User: A loop arginine on 7-carboxy-7-deazaguanine synthase (queE) from Hyperthermus butylicus offers a binder both a positive charge and a long nonpolar stem. How does this 95-residue minibinder meet it?

Target: MSRSARRKTSALNTVLRVVEVFASIQGEGPFTGTYSVFVRLAGCNLRCPFCDTRYAWSLEAGKPLGVEELVEEIARYEPSLVVITGGEPLLQRHPLNSLVEGLESLGLRVQLETNGILPAPARDEQLWRVYHVVSPKDVPVRVPGAKLHPSWVDYARATGRAWFKFLVANEQHVREVAEYVAKLGIPRSRVYIMPLTPEKLDMKELLELHSRIASLAVKWRLNFSPRLHLLVQLP

Starting binder: SDEFKKRFEEVVRKMEELIRRYEETGDEKYLEEALRLAEEAVRLARESGDPELISYALNLLSIALLLLYELTGDPSFLEEADRVLEEAMKIWEEH

Folding the sequences together gives this model.
């Protein structure tokens, strides 16, 4: 079996490298509070120092699963939302489009989480029709090599199905976000600021950080994203 | 300079188009050429001496390598992707 035939078989069988599938609450962004099934895909094109899912960085961290099997597993949870996250899910774009097709055929609502370095969906992709929460890592946190692909702004404008979520620790970060989104033409209604949580905070510190960032969101007329799952101690 | 930046941007645009064609066709040839262009982007970035440009080019190179690992199963692509991502972090930290 040639290398080409092996690759063709993988794409045709539509296999994803999956780290974990679990039920929880969407704790971040526009769908905060929604009963969700999370599908964490392996592989990431960034090494963010604040990443809380480092175990998903390597593509080898994922178990190969067929898309049809995965759809059936997800459906058994009866989710109100399917959250596809990772790593960076768009590294597995082809089988991801097949997963989205399967989930949509069952009437399941899908949200993708992405760092936005790879381009936004094209009109002929199944991903075009789902929701996206884009978390740029170039501003204010300045992760090396992170650059938001400009197509995400065009996609958000054309479809209304993308929001932009930024990690912030203080008001200077919020100012940088405000300047960044204004320059790109991203309306404030599509922008969330979220606390940049250090690896180890006790609950009091976590609440104080949430309070401070929420107050800044009001001051700057931006949406606030909690990390609700951390506050309520869910995965 | 401005000319290096324009050349770099053109190389990146072409690389992204090749990745899109690979995603549409499954033809390894497009991804192999995208890798070559990502390597050229790194060379151009290093010539510029700009740490931000170098880190960005290394990120682009990691994408091509990770896609080649997914396509071929050859662990050397994964190992190299890890190395270039570590280099990007090191350059930034020294900055």
């Amino acid at each position: 079996m040639s290398r080409s035939a092996r690759r063709k078989t993988s794409a045709l069988n539509t296999v994803l490298r999956v780290v974990e599938v679990f039920a929880s609450i969407q704790g971040e962004g526009p769908f905060t509070g929604t009963y969700s099934v999370f599908v964490r895909l392996a592989g990431c094109n960034l090494r963010c120092p604040f990443c809380d899912t480092r175990y998903a960085w390597s593509l080898e961290a994922g178990k190969p699963l067929g898309v049809e099997e995965l759809v059936e597993e997800i459906a058994r949870y009866e989710p109100s939302l399917v959250v596809i996250t990772g790593g960076e899910p768009l590294l597995q774009r082809h089988p991801l489009n097949s997963l989205v097709e399967g989930l949509e055929s069952l009437g399941l609502r899908v949200q993708l989480e992405t760092n936005g370095i790879l381009p936004a969906p094209a009109r002929d992709e199944q991903l075009w029709r789902v929701y996206h929460v884009v978390s740029p890592k170039d501003v204010p946190v300045r992760v090396p090599g992170a650059k938001l692909h400009p197509s995400w702004v065009d996609y958000a404008r054309a479809t209304g199905r993308a929001w932009f979520k930024f990690l912030v620790a203080n008001e200077q970060h919020v100012r940088e976000v405000a300047e960044y989104v204004a320059k790109l033409g991203i309306p404030r209604s599509r922008v969330y600021i979220m606390p940049l949580t250090p690896e180890k905070l006790d609950m009091k510190e976590l609440l104080e950080l949430h309070s401070r960032i929420a107050s800044l969101a009001v001051k700057w007329r931006l949406n606030f994203s909690p990390r609700l799952h951390l506050l309520v101690q869910l995965p | 300079s401005d000319e290096f930046k324009k050349r770099f941007e053109e190389v990146v645009r072409k690389m992204e188009e090749l990745i899109r064609r690979y995603e549409e066709t499954g033809d390894e040839k497009y991804l192999e050429e995208a890798l070559r262009l990502a390597e050229e982007a790194v060379r151009l970035a290093r010539e510029s001496g700009d740490p931000e440009l170098i880190s960005y080019a290394l990120n682009l190179l990691s994408i091509a390598l990770l896609l080649l690992y997914e396509l071929t199963g050859d662990p050397s692509f994964l190992e190299e992707a890890d190395r270039v991502l570590e280099e990007a972090m090191k350059i930034w930290e020294e900055h």

Expert: All structures and binding effects here are computed, with designs compared by a model's score for the interface and nothing measured. That arginine, target R47, forms a salt bridge with binder D82 and lies against L85 and M89, all on helix 4. Binder helix 3 covers target N45, L59, L91 and L118. This design is the first baseline, and any that outranks the baseline replaces it.

User: What comes of Y to Q at position 56 with M to W at position 89?

Expert: The design probably ranks worse. On helix 3, Q56 only grazes target G145 and K147, where the tyrosine rested, while W89 keeps target R47 and P49 but loses P144. The binder also shifts, trading polar contacts elsewhere, so neither mutation can be blamed alone.

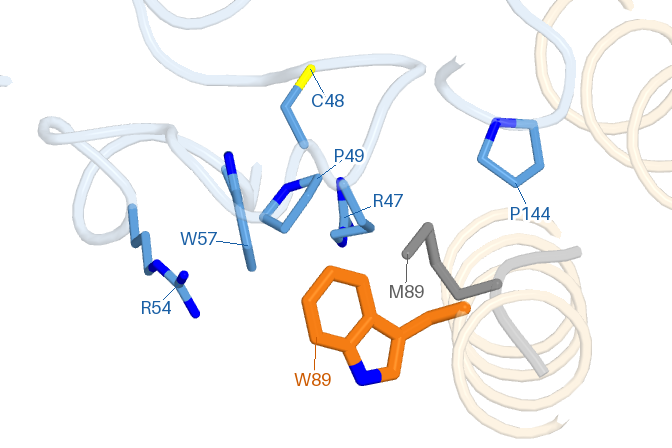
M to W at position 89, with the old side chain gray, the new one orange, and target residues including R47, P49 and P144 blue. Only one of the repeated predictions is pictured each time, with dashes for its possible hydrogen bonds; the text goes by what most predictions agree on, which may be fewer bonds.

User: And D to E at position 82?

Expert: It ranks better and becomes the baseline. The longer acid exchanges the salt bridge with target R47 for a hydrogen bond to target S58. Its extra reach may suit this spot, though the exchange alone does not clearly explain the gain.

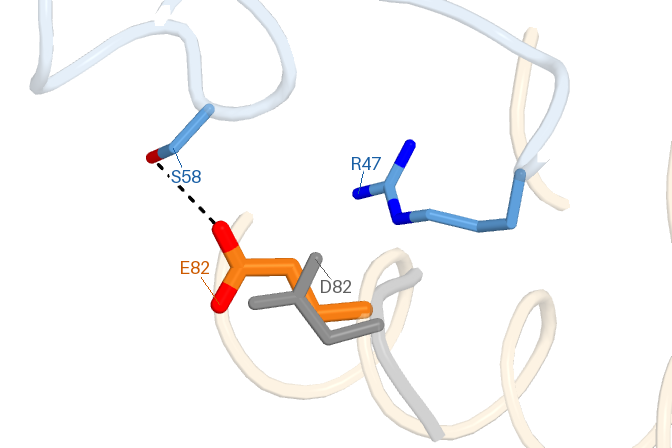
D to E at position 82, beside target R47 and S58.

User: How about E to L at position 16 and E to M at position 23?

Expert: This pair is inferior by the score. The two helix 1 acids give up a hydrogen bond to target H149 and a salt bridge with target R93, respectively. L16 finds no lasting partner, while M23 lies against target R93, L118 and P119. The binder moves, and its N59 loses a hydrogen bond to the target N45 backbone, which may contribute.

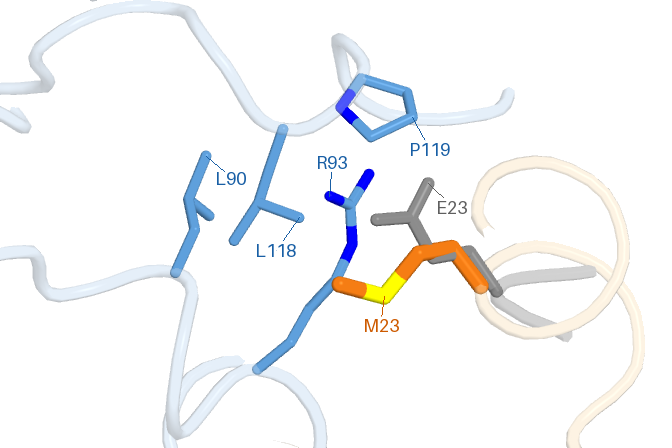
E to M at position 23 near target R93, L118 and P119, with the old binder overlaid on the new pose.

User: What does S to E at position 76 do?

Expert: The ranking hardly moves, so the baseline stays. Neither side chain at this helix 4 position holds a contact with the target, and the gains and losses elsewhere apparently balance.

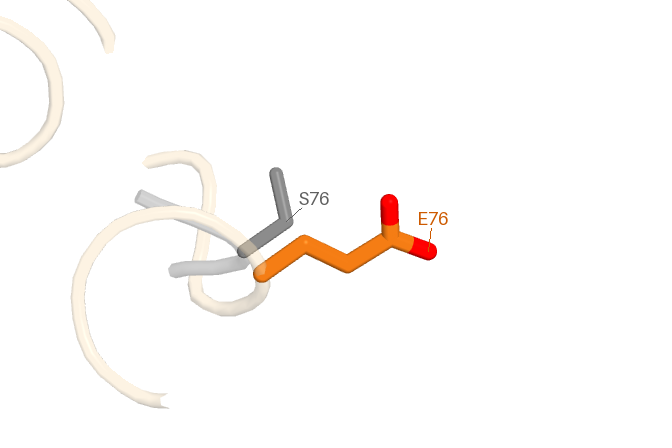
S to E at position 76, with no target residue near enough to draw.

User: Suppose we combine I to Y at position 63, L to M at position 66 and A to F at position 88?

Expert: That ranks far worse, and the model cannot place the binder reliably. In the baseline, I63 fits against target N45 and L118, L66 meets target L59 and L91, and A88 skims target P144. Larger side chains may crowd this face, but there is no dependable structure to show which is responsible.

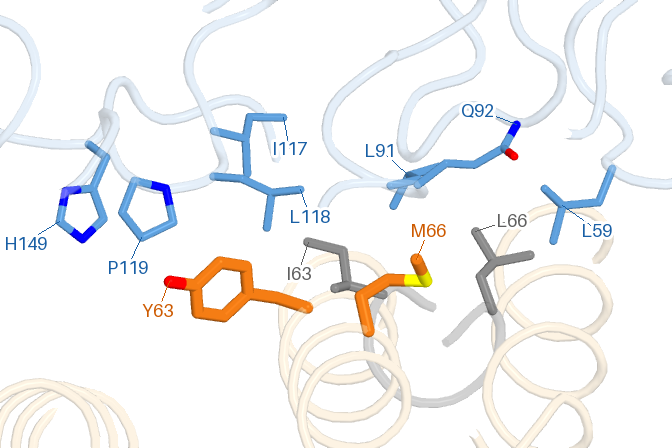
I to Y at position 63 and L to M at position 66, among target residues including L59, L91 and L118.

User: What about E to M at position 23, E to L at position 70 and L to K at position 71?

Expert: The design is superior by the score, and all three carry forward. Position 70, on helix 3, trades a salt bridge with target R17 for wider contact across target L59, L91 and Q92, a patch that plausibly suits leucine. M23 replaces the salt bridge to target R93 with packing against R93 and L118, and its backbone bonds to target H94. K71 just brushes target L12, where L71 had no stable contact. The credit cannot be divided.

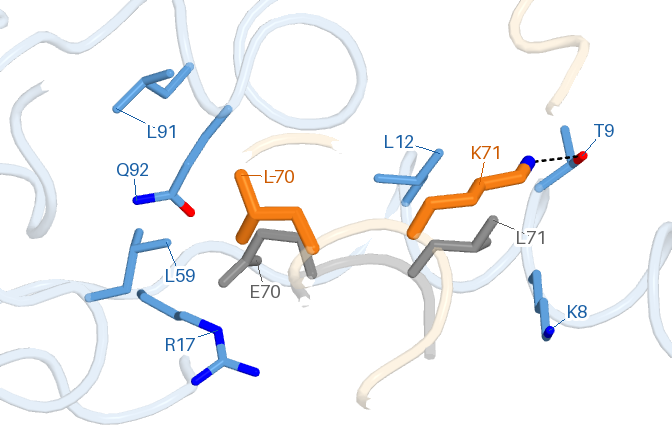
E to L at position 70 and L to K at position 71, near target L12, R17, L59, L91 and Q92.

User: And M to E at position 23, Y to E at position 56 and M to W at position 89?

Expert: It ranks about level with the baseline and is not kept. E23 retains only faint contact with target R93 and H94. E56 replaces the tyrosine's packing with a salt bridge to target K147, and W89 adds a hydrogen bond to the target R47 backbone. These effects may offset one another.

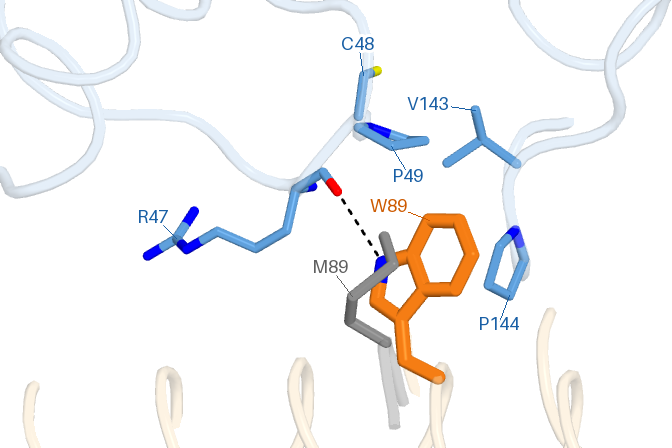
M to W at position 89, with target R47, P49 and P144.

User: What happens with E to R at position 24 alone?

Expert: By the score it is essentially a tie, and the baseline stands. This helix 1 position has no consistent target partner with either charge, which may be why the reversal matters little.

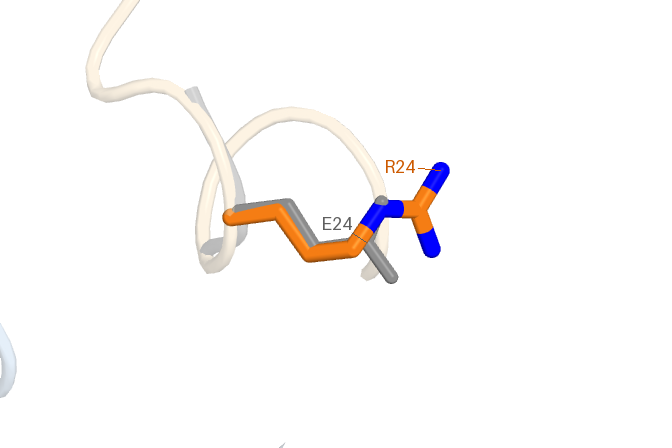
E to R at position 24, with no target residue within drawing range.

User: And E to R at position 24 together with M to W at position 89?

Expert: That is probably inferior by the score. R24 now forms a salt bridge with target D124, while position 89 loses target R47 and C48, keeps P49 and gains P144. Since the arginine alone is neutral, the tryptophan is the likelier cost.

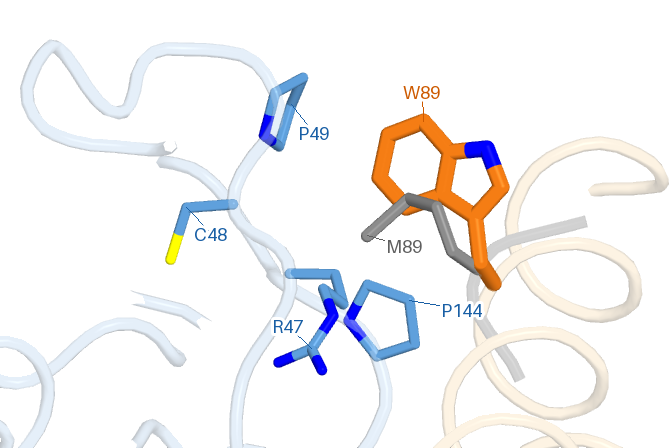
M to W at position 89, alongside target R47, C48, P49 and P144.

User: How does Y to E at position 56 fare with M to W at position 89?

Expert: It probably ranks worse. E56 touches target G145 but no longer K147, and W89 keeps only target R47 of methionine's partners. Binder W92 also loses its hydrogen bond to the target R142 backbone. The same pair ties when E23 is present, hinting that glutamate there helps.

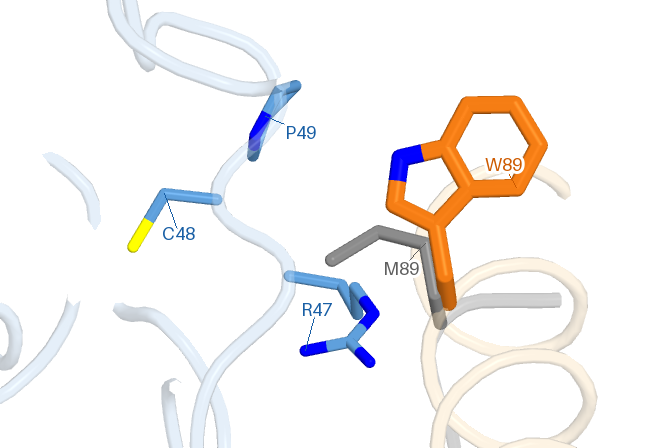
M to W at position 89, next to target R47, C48 and P49.

User: What of E to F at position 16 and L to F at position 78?

Expert: The result ranks worse. F16 reaches target H149, which E16 does not hold in this baseline, and F78 on helix 4 covers target L59 and E60 just as leucine does. Elsewhere, binder L66 loses target N45, and binder E82 switches from target S58 to R47. The rings' own contacts do not explain the drop.

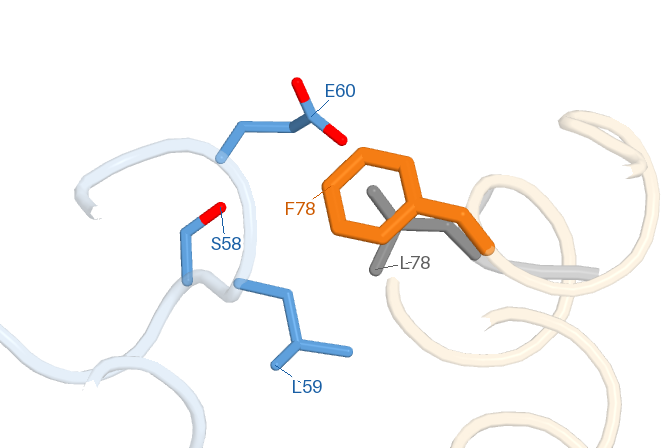
L to F at position 78, beside target S58, L59 and E60.

User: Now M to E at position 23, E to D at position 82 and A to T at position 88?

Expert: This design is superior by the score and takes over as the baseline. D82 leaves target S58 and restores the salt bridge with R47. E23 rests against target R93 without methionine's other contacts, and T88 on helix 4 lightly meets target P144, which alanine was not holding. The mutations are not separated, and the earlier gain from E82 cautions against crediting aspartate.

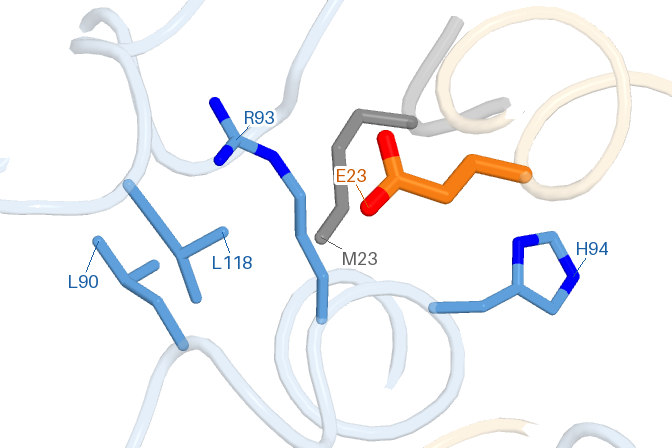
M to E at position 23, with target L90, R93, H94 and L118.

User: What follows from E to N at position 23, L to W at position 67 and D to Y at position 82?

Expert: It is far inferior by the score. N23 moves from target R93 to a hydrogen bond with H94. On helix 3, W67 bonds to the backbone of target L91, which leucine only grazed, and leans on target L118. Y82 swaps the target R47 salt bridge for a bond to S58. E82 makes that swap without harm, so added bulk or lost negative charge is a likelier cause.

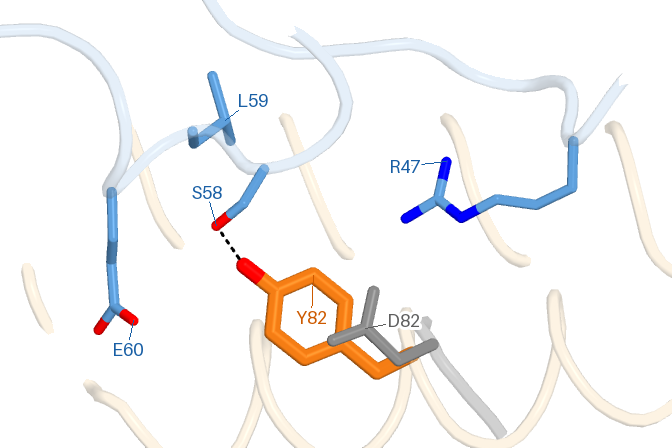
D to Y at position 82, near target R47, S58, L59 and E60.

User: And E to R at position 24, T to A at position 88 and M to W at position 89?

Expert: The design ranks about the same, leaving the baseline in place. R24 gains a salt bridge with target D124, and A88 skims target P144 as threonine does. W89 keeps target R47 and P49, adding P144 and a bond to the R47 backbone. The extra contacts bring no clear gain in predicted binding.

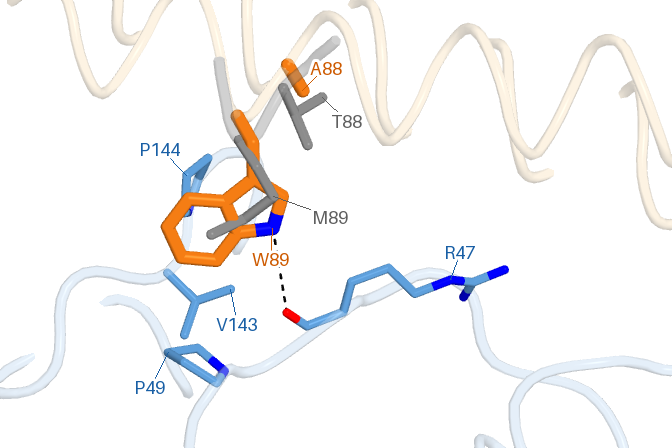
M to W at position 89 and T to A at position 88, with target R47, P49, V143 and P144.

User: Which design is best overall?

Expert: The current baseline, which ranks far better than the start and has a confidently predicted interface. Its net mutations are E to L at position 70, L to K at position 71 and A to T at position 88.

Final binder: SDEFKKRFEEVVRKMEELIRRYEETGDEKYLEEALRLAEEAVRLARESGDPELISYALNLLSIALLLLYLKTGDPSFLEEADRVLEETMKIWEEH

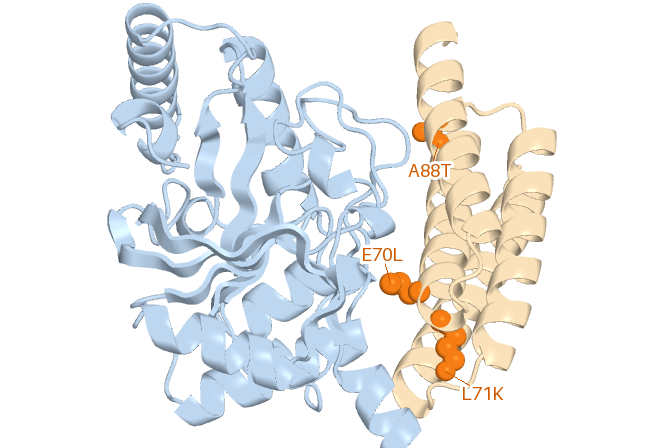
The final complex, with the target pale blue, the binder pale orange and side chains that differ from the start as orange spheres.

User: So what does this target want from a binder?

Expert: The predictions favor medium-sized nonpolar side chains along helix 3, with I63, L66 and L70 together covering target N45, L59, L91 and L118. Beside them, binder N59 and Y69 hydrogen-bond to target N45 and E60, and Y56 lies against target K147. On helix 4, they favor an acid at position 82, with L78 against target E60, L85 and M89 around target R47, and W92 on target P144. On helix 1, the best design keeps glutamates at positions 16 and 23, facing target H149 and R93.

They disfavor added aromatic bulk. Designs with new rings at positions 16, 63, 67, 78, 82 or 88 rank worse, and those with W89 at best tie, although every one of these includes other mutations.